Design review: an antibody Fv against a DUF1659 domain-containing protein

The binder covers a helix, the loop that follows it and the edge of a strand on a DUF1659 domain-containing protein from Bacillaceae. This surface is largely nonpolar, with exposed backbone groups and acidic side chains at its margins. All structures and binding effects described here come from computation, and none has been measured.

Target sequence: MAQSLIQQSQLRLVFEVGTDEAGKPMYRRKSFNNMKVTATPEQLLAVSQALASLQTYPLAQIERSDMHFITN

Starting Fv: VH: EVQLVQSGAEVKKPGESLKISCKGSGYNFAKSSIGWVRQMPGKGLEWMGIIFLGYSITRYSPSFQGQVTISADKSISTAYLQWSSLKASDTAMYYCARAKGLLLRYDFWGQGTLVTVSS VL: DIQMTQSPSSLSASVGDRVTITCRASQSVKLYLNWYQQKPGKAPKLLIYAASNLRSGVPSRFSGSGSGTDFTLTISSLQPEDFATYYCQQYYSFLSTFGQGTKVEVK

The two are predicted to dock like this:
């Protein structure tokens, strides 16, 4: 029976940087590697706000990308 | 079509509990956010707090922290605002409003729930 | 907590007038600012988001400008349906505050 073990976490910040010709939002993503795999949503939100403070565009979303190691 | 339908008007006495609801439809409720806004009679809008459903995180205005509870049931696309012990000063119109992600941009609003608290 | 102060609290205007409403934040909110319109007995309606972006379906006579601490909502030529109360809203740091509102009344 296969098991999945979380190995790495990446934090991705999504900023709203404008609208396209059709009026749909345009986004810019910035990724930060080496997040603790045990980081909580509260901790990630706090870090994201601090990082967002270094630029002017609104923070639309944060995303967490986890890499899992598949084992038996 | 995006809709937010709130529970009906309430007439309560001080000290009673109350839970009002806001049901979302026409969009992915579980990936959105629901904010709550108070408007006392003849007064402006007051931000009470928000539940970020996609992150399972709740944030309260300092003025309302400890005064109300914001919660949700994703299985029925419903958010809640709850008091354990109402005060006469809680008499107001209460709106729920939808936002996308973290932007707190309220693009769709419920019709409001009038709460009247009097002896 | 970030305070939002709107100016003026109320104003009287005639159809066709240019109306300017300002909103000042107690500290920088960058572009994290929205404008809403509210008519009596109705829920608020989003007009402007991210300081200057017009929501789809909102007439082009509405515009927003500013960043940081000072923001302006402008109605270039007031129409009868524009008599209402207007609110700015900041949402920096995942907490939000509304301004106290600006009532636009018929002169």
């Amino acid at each position: 029976m296969a098991q999945s073990l979380i190995q790495q976490s990446q934090l991705r910040l999504v900023f709203e940087v404008g609208t396209d010709e059709a009026g749909k939002p345009m986004y810019r993503r910035k990724s930060f590697n080496n997040m603790k795999v045990t980081a909580t949503p509260e901790q990630l939100l706090a870090v994201s706000q601090a990082l967002a403070s270094l630029q002017t565009y609104p923070l639309a979303q944060i995303e967490r990308s986890d890499m899992h190691f598949i084992t038996n | 079509e995006v809709q937010l339908v709130q529970s009906g008007a309430e007439v309560k006495k001080p000290g009673e509990s109350l839970k009002i609801s806001c049901k979302g439809s026409g969009y992915n409720f579980a990936k959105s956010s629901i904010g709550w806004v108070r408007q006392m009679p003849g007064k402006g809008l007051e931000w009470m707090g928000i539940i970020f459903l996609g992150y399972s995180i709740t944030r309260y205005s300092p003025s309302f922290q400890g005064q109300v509870t914001i919660s949700a049931d994703k299985s029925i696309s419903t958010a809640y605002l709850q008091w354990s012990s109402l005060k006469a000063s809680d008499t107001a119109m209460y709106y729920c409003a939808r936002a996308k992600g973290l932007l707190l941009r309220y693009d769709f609003w419920g019709q409001g729930t009038l709460v009247t608290v009097s002896s | 907590d970030i305070q939002m102060t709107q100016s003026p609290s109320s104003l009287s205007a005639s159809v066709g007038d240019r109306v300017t409403i300002t909103c000042r934040a107690s500290q920088s909110v960058k572009l994290y600012l929205n404008w809403y319109q509210q008519k009596p007995g109705k829920a608020p309606k989003l007009l402007i988001y991210a300081a200057s972006n017009l929501r789809s379906g909102v007439p082009s006579r509405f515009s927003g400008s500013g960043s940081g601490t000072d923001f302006t909502l402008t109605i270039s030529s007031l129409q009868p349906e524009d008599f209402a109360t207007y609110y700015c809203q900041q949402y920096y740091s995942f907490l939000s505050t509304f301004g106290q509102g600006t009532k636009v009344e018929v002169k």

HC and LC mark the binder's heavy and light chains, each numbered sequentially rather than by an antibody scheme. Each step mutates the parent, meaning the best design so far.

Step 1. LC K30Q changes a CDR-L1 lysine that hydrogen bonds to the backbone of target S53 and Q55 and packs on T56. Relative to the parent, the mutant is predicted to bind about the same. Glutamine keeps both hydrogen bonds and gives up the packing, which suggests that a polar donor suffices here without a positive charge. The parent stays.

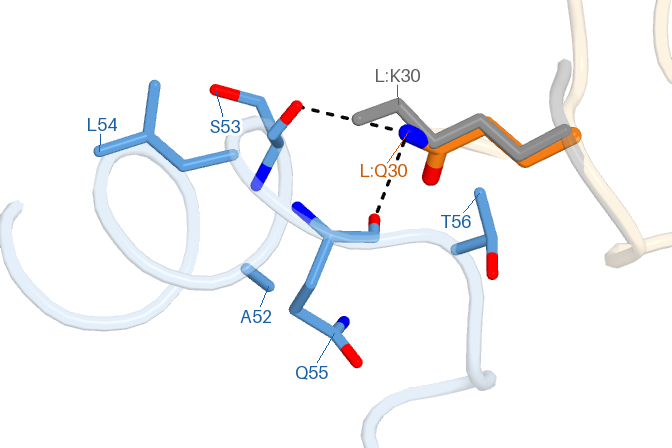
LC K30Q beside target S53, Q55 and T56, with the old side chain gray, the new one orange and the target's residues blue. Throughout, dashed lines are the polar contacts of just the one model drawn; a bond that most other predictions lack is treated as absent in the text.

Step 2. HC L102W is paired with LC L31V. HC L102, in CDR-H3, lies against target L45, L59, A60, Q61 and I62 and makes a backbone-to-backbone hydrogen bond with A60, while LC L31 rests on target P58. Carrying both mutations, the binder is predicted to be greatly impaired. It cannot be placed reliably on the target. Tryptophan may be too bulky for the leucine's site, but the shorter valine could also contribute.

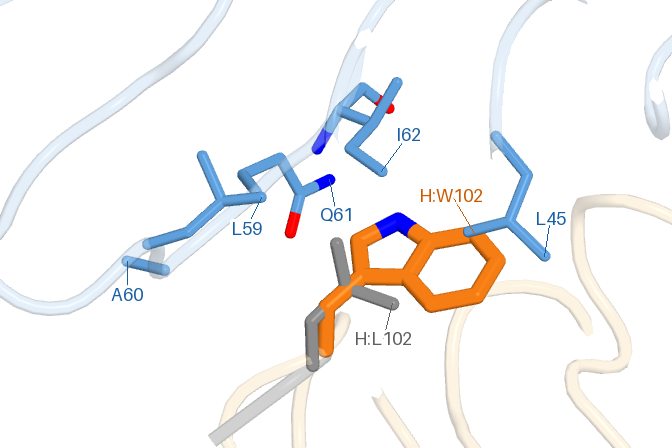
HC L102W among target L45, L59, A60, Q61 and I62.

Step 3. HC L102W, at the same nonpolar site, now comes with HC Y55F. The CDR-H2 tyrosine packs on target I62 and hydrogen bonds to its backbone. The predicted affinity trails that of the parent. The binding geometry is again uncertain. Tryptophan is common to both weakened variants and is the natural suspect, though neither tests it alone.

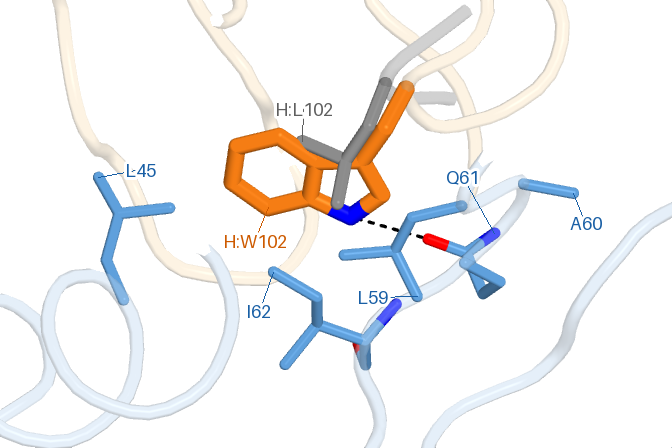
HC L102W with target L45 and the stretch from L59 to I62.

Step 4. HC R105I replaces the CDR-H3 arginine that forms a salt bridge with target E16. When it is introduced into the parent, modelled binding is weakened. No dependable arrangement of the complex emerges. Isoleucine cannot pair with a carboxylate, so the missing salt bridge is the likely cost.

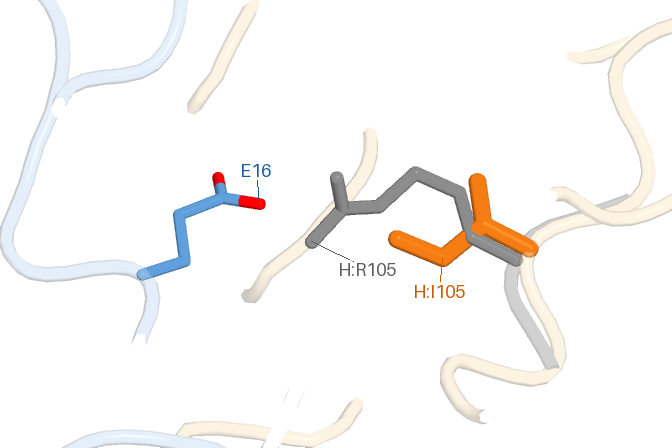
HC R105I and target E16.

Step 5. HC Y55R changes the tyrosine that packs and hydrogen bonds at target I62. Relative to the parent, this mutant is expected to bind far worse. Its contacts cannot be read with confidence, but a flexible, charged side chain is plausibly a poor substitute for a flat ring against isoleucine.

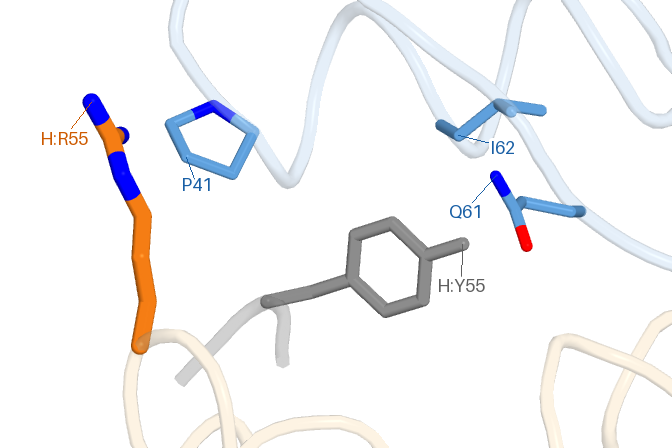
HC Y55R, laid onto the earlier design's pose, near target P41, Q61 and I62.

Step 6. LC L31F and LC Y32W enlarge neighbouring CDR-L1 residues. Both originals pack on target P58, and the tyrosine also hydrogen bonds to the backbone of target L59. With this pair, predicted binding is impaired. The model leaves the binder's position unsettled. Crowding around the proline and removal of the tyrosine hydroxyl are both possible causes.

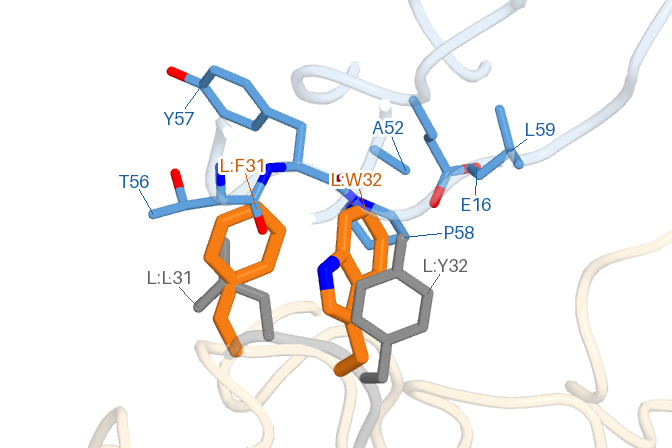
LC L31F and LC Y32W, laid onto the earlier design's pose, around target T56, Y57, P58 and L59.

Step 7. LC S93A removes the hydroxyl from a CDR-L3 serine that only grazes target Q49. The computed affinity exceeds that of the parent. Alanine packs on Q49, and LC L31 gains contact with target Y57. A methyl group probably sits against the glutamine more easily than a hydroxyl, which must shed water to do so. This design becomes the parent.

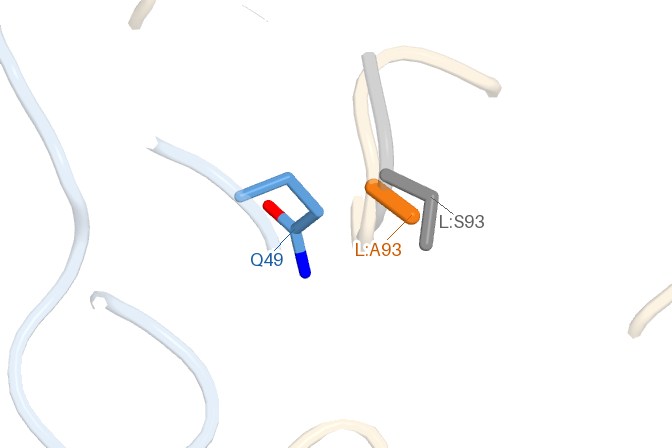
LC S93A beside target Q49.

Step 8. HC L102K is combined with LC N53Y. The leucine occupies the patch between target L45 and I62, whereas the CDR-L2 asparagine just brushes target G18. When both enter the parent, predicted binding is greatly weakened. No trustworthy complex results. Burying a lysine charge among nonpolar residues would be costly, although an effect of the tyrosine cannot be excluded.

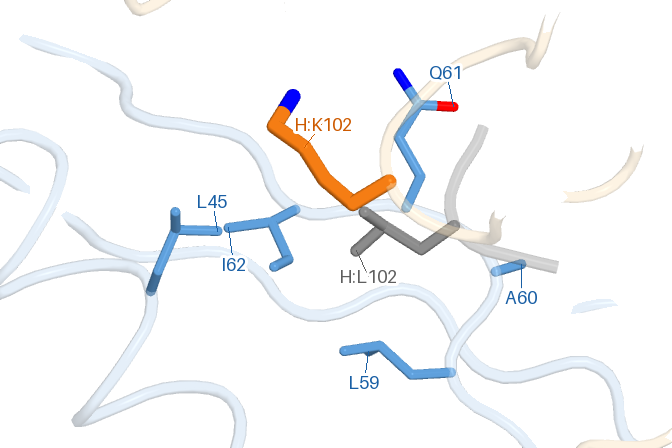
HC L102K among target L45, L59, A60, Q61 and I62.

Step 9. HC Y55F, on its own, removes the hydroxyl from the tyrosine that packs on target I62 and bonds to its backbone. Relative to the parent, it is predicted to bind about the same. The ring still packs on I62 without the hydrogen bond, and LC K30 picks up packing on target Q55. The ring therefore seems to be what matters, which fits step 5 and points further toward HC L102W as the problem in step 3. The parent is unchanged.

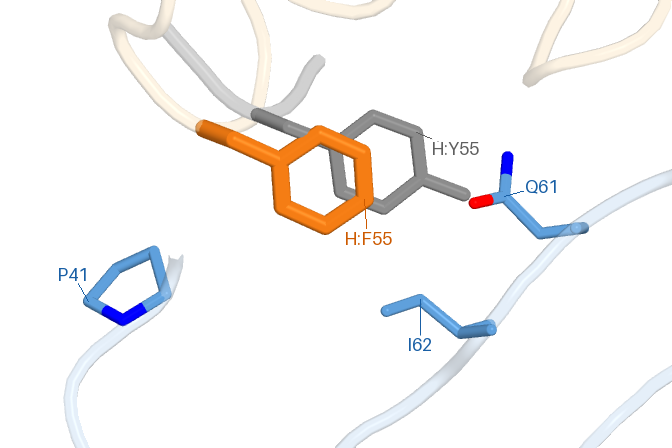
HC Y55F near target P41, Q61 and I62.

Step 10. HC Y55F, at the target I62 contact, is joined by LC L33F, at a CDR-L1 position with no consistent target contact. Carrying the pair, the binder is predicted to be improved. HC F55 packs on I62 and LC F33 stays off the target, while LC L31 loses target Y57 and LC F94 loses target L59. These contacts do not explain the gain. Since HC Y55F alone is neutral in the same parent, LC L33F appears responsible, alone or in combination, perhaps by adjusting the loop from within. Both mutations are carried forward.

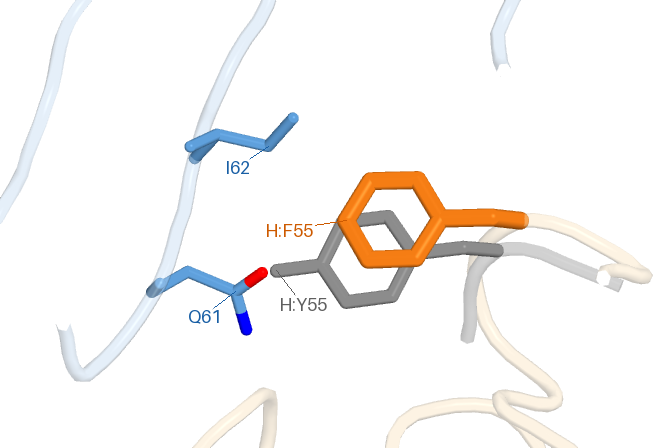
HC Y55F beside target Q61 and I62.

Step 11. HC R59E reverses the charge of a CDR-H2 arginine salt-bridged to target E42, and LC Y32L replaces the tyrosine that engages target P58 and the L59 backbone. The predicted affinity falls far below the parent's. HC E59 makes no lasting contact, LC L32 keeps the proline but lacks the hydrogen bond, and LC L31 comes off the proline. Charge repulsion and a loosened CDR-L1 may both contribute.

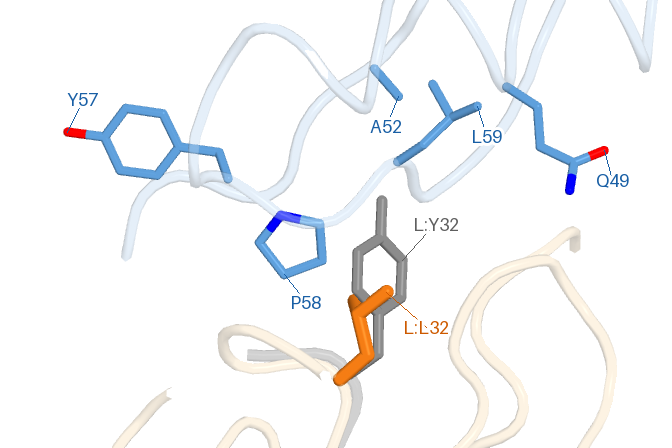
LC Y32L near target Y57, P58 and L59.

Step 12. LC F94Y adds a hydroxyl to the CDR-L3 ring that packs on target L45 and Q49. When it is introduced into the parent, computed binding is weakened. Tyrosine packs on the same residues but forms no hydrogen bond with the target. In this setting, the hydroxyl may be partly buried with nothing to compensate.

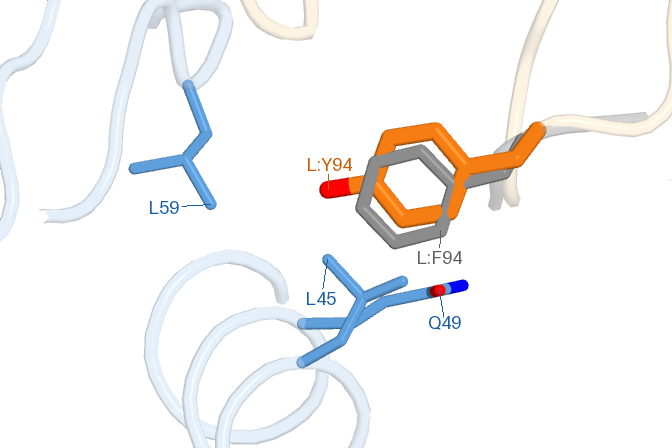
LC F94Y against target L45, Q49 and L59.

Step 13. HC R59G and LC A93G strip away the side chains that pair with target E42 and pack on target Q49, respectively. Relative to the parent, the double mutant is expected to bind far worse. The salt bridge disappears and LC G93 hardly reaches Q49, although HC L103 gains packing on target P58. Either loss could matter, as could the flexibility that glycine brings.

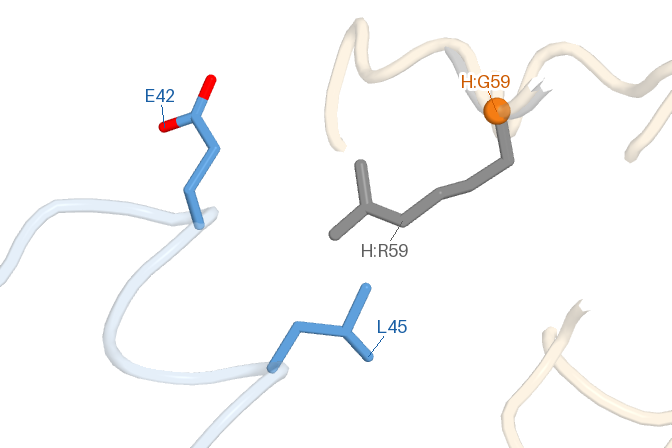
HC R59G near target E42 and L45.

Step 14. HC L103F enlarges a CDR-H3 leucine resting on target A60, and LC F94M replaces the ring on target L45 and Q49. With both, the binder is expected to be impaired. HC F103 keeps A60 and also reaches target E16, while methionine retains both of the ring's partners. The contacts offer no clear cause, though a nonpolar ring could hinder solvation of the glutamate.

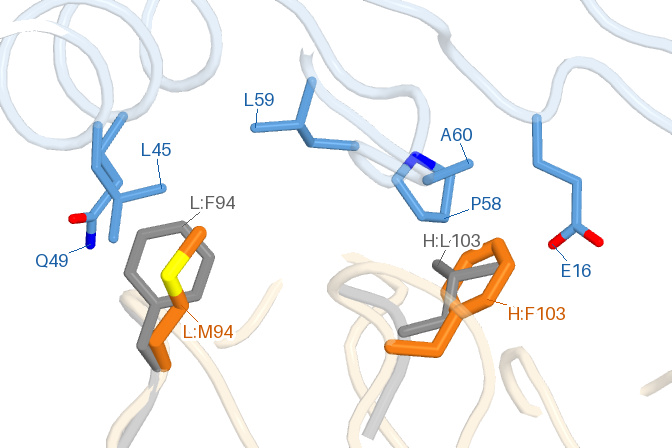
HC L103F and LC F94M with target E16, L45, Q49 and A60.

Step 15. HC I57Y accompanies HC L103F. The CDR-H2 isoleucine packs on target P41, E42 and L45, and the leucine on target A60. The modelled affinity trails the parent's by a wide margin. Tyrosine keeps the isoleucine's partners, HC F103 again reaches target E16, and HC F55 gains target L45. However, the salt bridge from HC R59 to target E42 breaks, and LC F94 leaves target Q49. The larger tyrosine may displace the nearby arginine, but it is not tested alone.

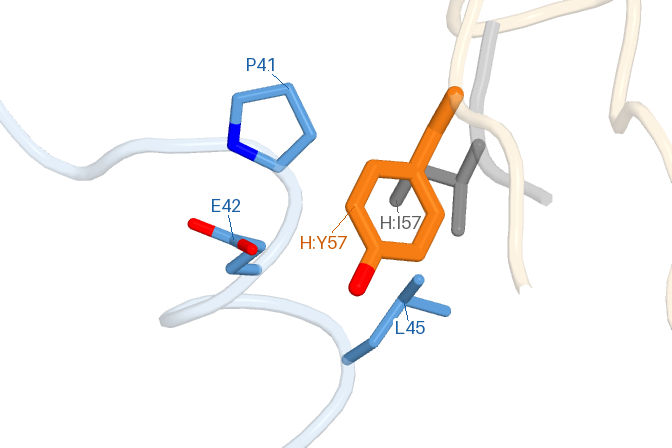
HC I57Y against target P41, E42 and L45.

Step 16. LC L31Y changes the leucine on target P58, and LC Y92V a CDR-L3 tyrosine in light contact with target Q49 and S53. When the pair is introduced, predicted binding is sharply weakened. LC Y31 only skims target T56 and P58, and LC V92 has no stable contact. Poorer packing on the proline, lost support for CDR-L3, or both could account for this.

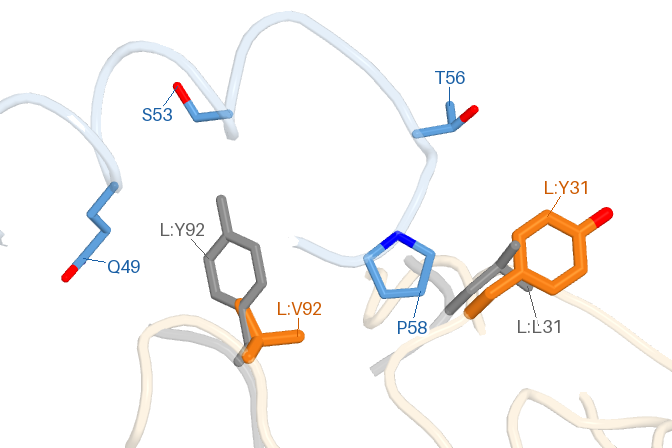
LC L31Y and LC Y92V near target Q49, S53, T56 and P58.

Step 17. LC Y91D replaces a CDR-L3 tyrosine at the fringe of target P58, together with LC F94Y at the ring on target L45 and Q49. Relative to the parent, this design is predicted to bind better. LC D91 has no persistent target contact, but LC Y94 now hydrogen bonds to the L45 backbone while keeping its packing. HC F55 gains target P41, HC L103 gains target P58 and L59, and HC L102 loses its packing on target A60 but keeps the backbone bond. Because LC F94Y alone is unfavorable in step 12, the smaller residue at LC 91 may let the loops settle so that the hydroxyl finds a partner. LC Y91D is not tested alone, and both mutations are kept.

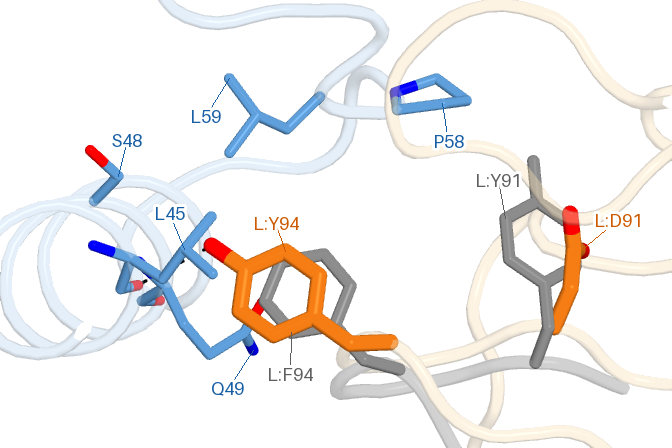
LC F94Y and LC Y91D with target L45, Q49, P58 and L59.

The step 17 design is the best overall, carrying HC Y55F and LC L33F, Y91D, S93A and F94Y. It is predicted to bind far better than the start, with moderate confidence in the modelled interface.

Final Fv: VH: EVQLVQSGAEVKKPGESLKISCKGSGYNFAKSSIGWVRQMPGKGLEWMGIIFLGFSITRYSPSFQGQVTISADKSISTAYLQWSSLKASDTAMYYCARAKGLLLRYDFWGQGTLVTVSS VL: DIQMTQSPSSLSASVGDRVTITCRASQSVKLYFNWYQQKPGKAPKLLIYAASNLRSGVPSRFSGSGSGTDFTLTISSLQPEDFATYYCQQDYAYLSTFGQGTKVEVK

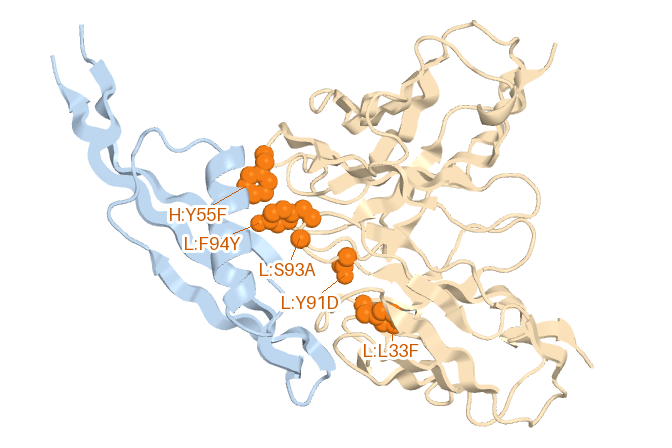
The whole final complex, with the target pale blue, the binder pale orange and side chains that differ from the start as orange spheres.

For this target, the predictions favor a nonpolar center flanked by salt bridges. Leucine at HC 102 covers target L45, L59, Q61 and I62 and bonds to the A60 backbone, supported by aliphatic residues at HC 57 and HC 103 and an aromatic ring at HC 55. Arginines at HC 59 and HC 105 pair with target E42 and E16. Along the target loop, the preferred arrangement is a hydrogen bond donor at LC 30, leucine at LC 31 on P58, and tyrosine at LC 32 reaching the L59 backbone. On the helix it is alanine at LC 93 and an aromatic ring at LC 94, with tyrosine favored only alongside LC D91. Phenylalanine at LC 33 appears to help indirectly.

The predictions argue against removing either arginine, placing charge at HC 55 or HC 102, or enlarging HC 57, HC 102, HC 103, LC 31 or LC 32, although most of these warnings rest on paired mutations.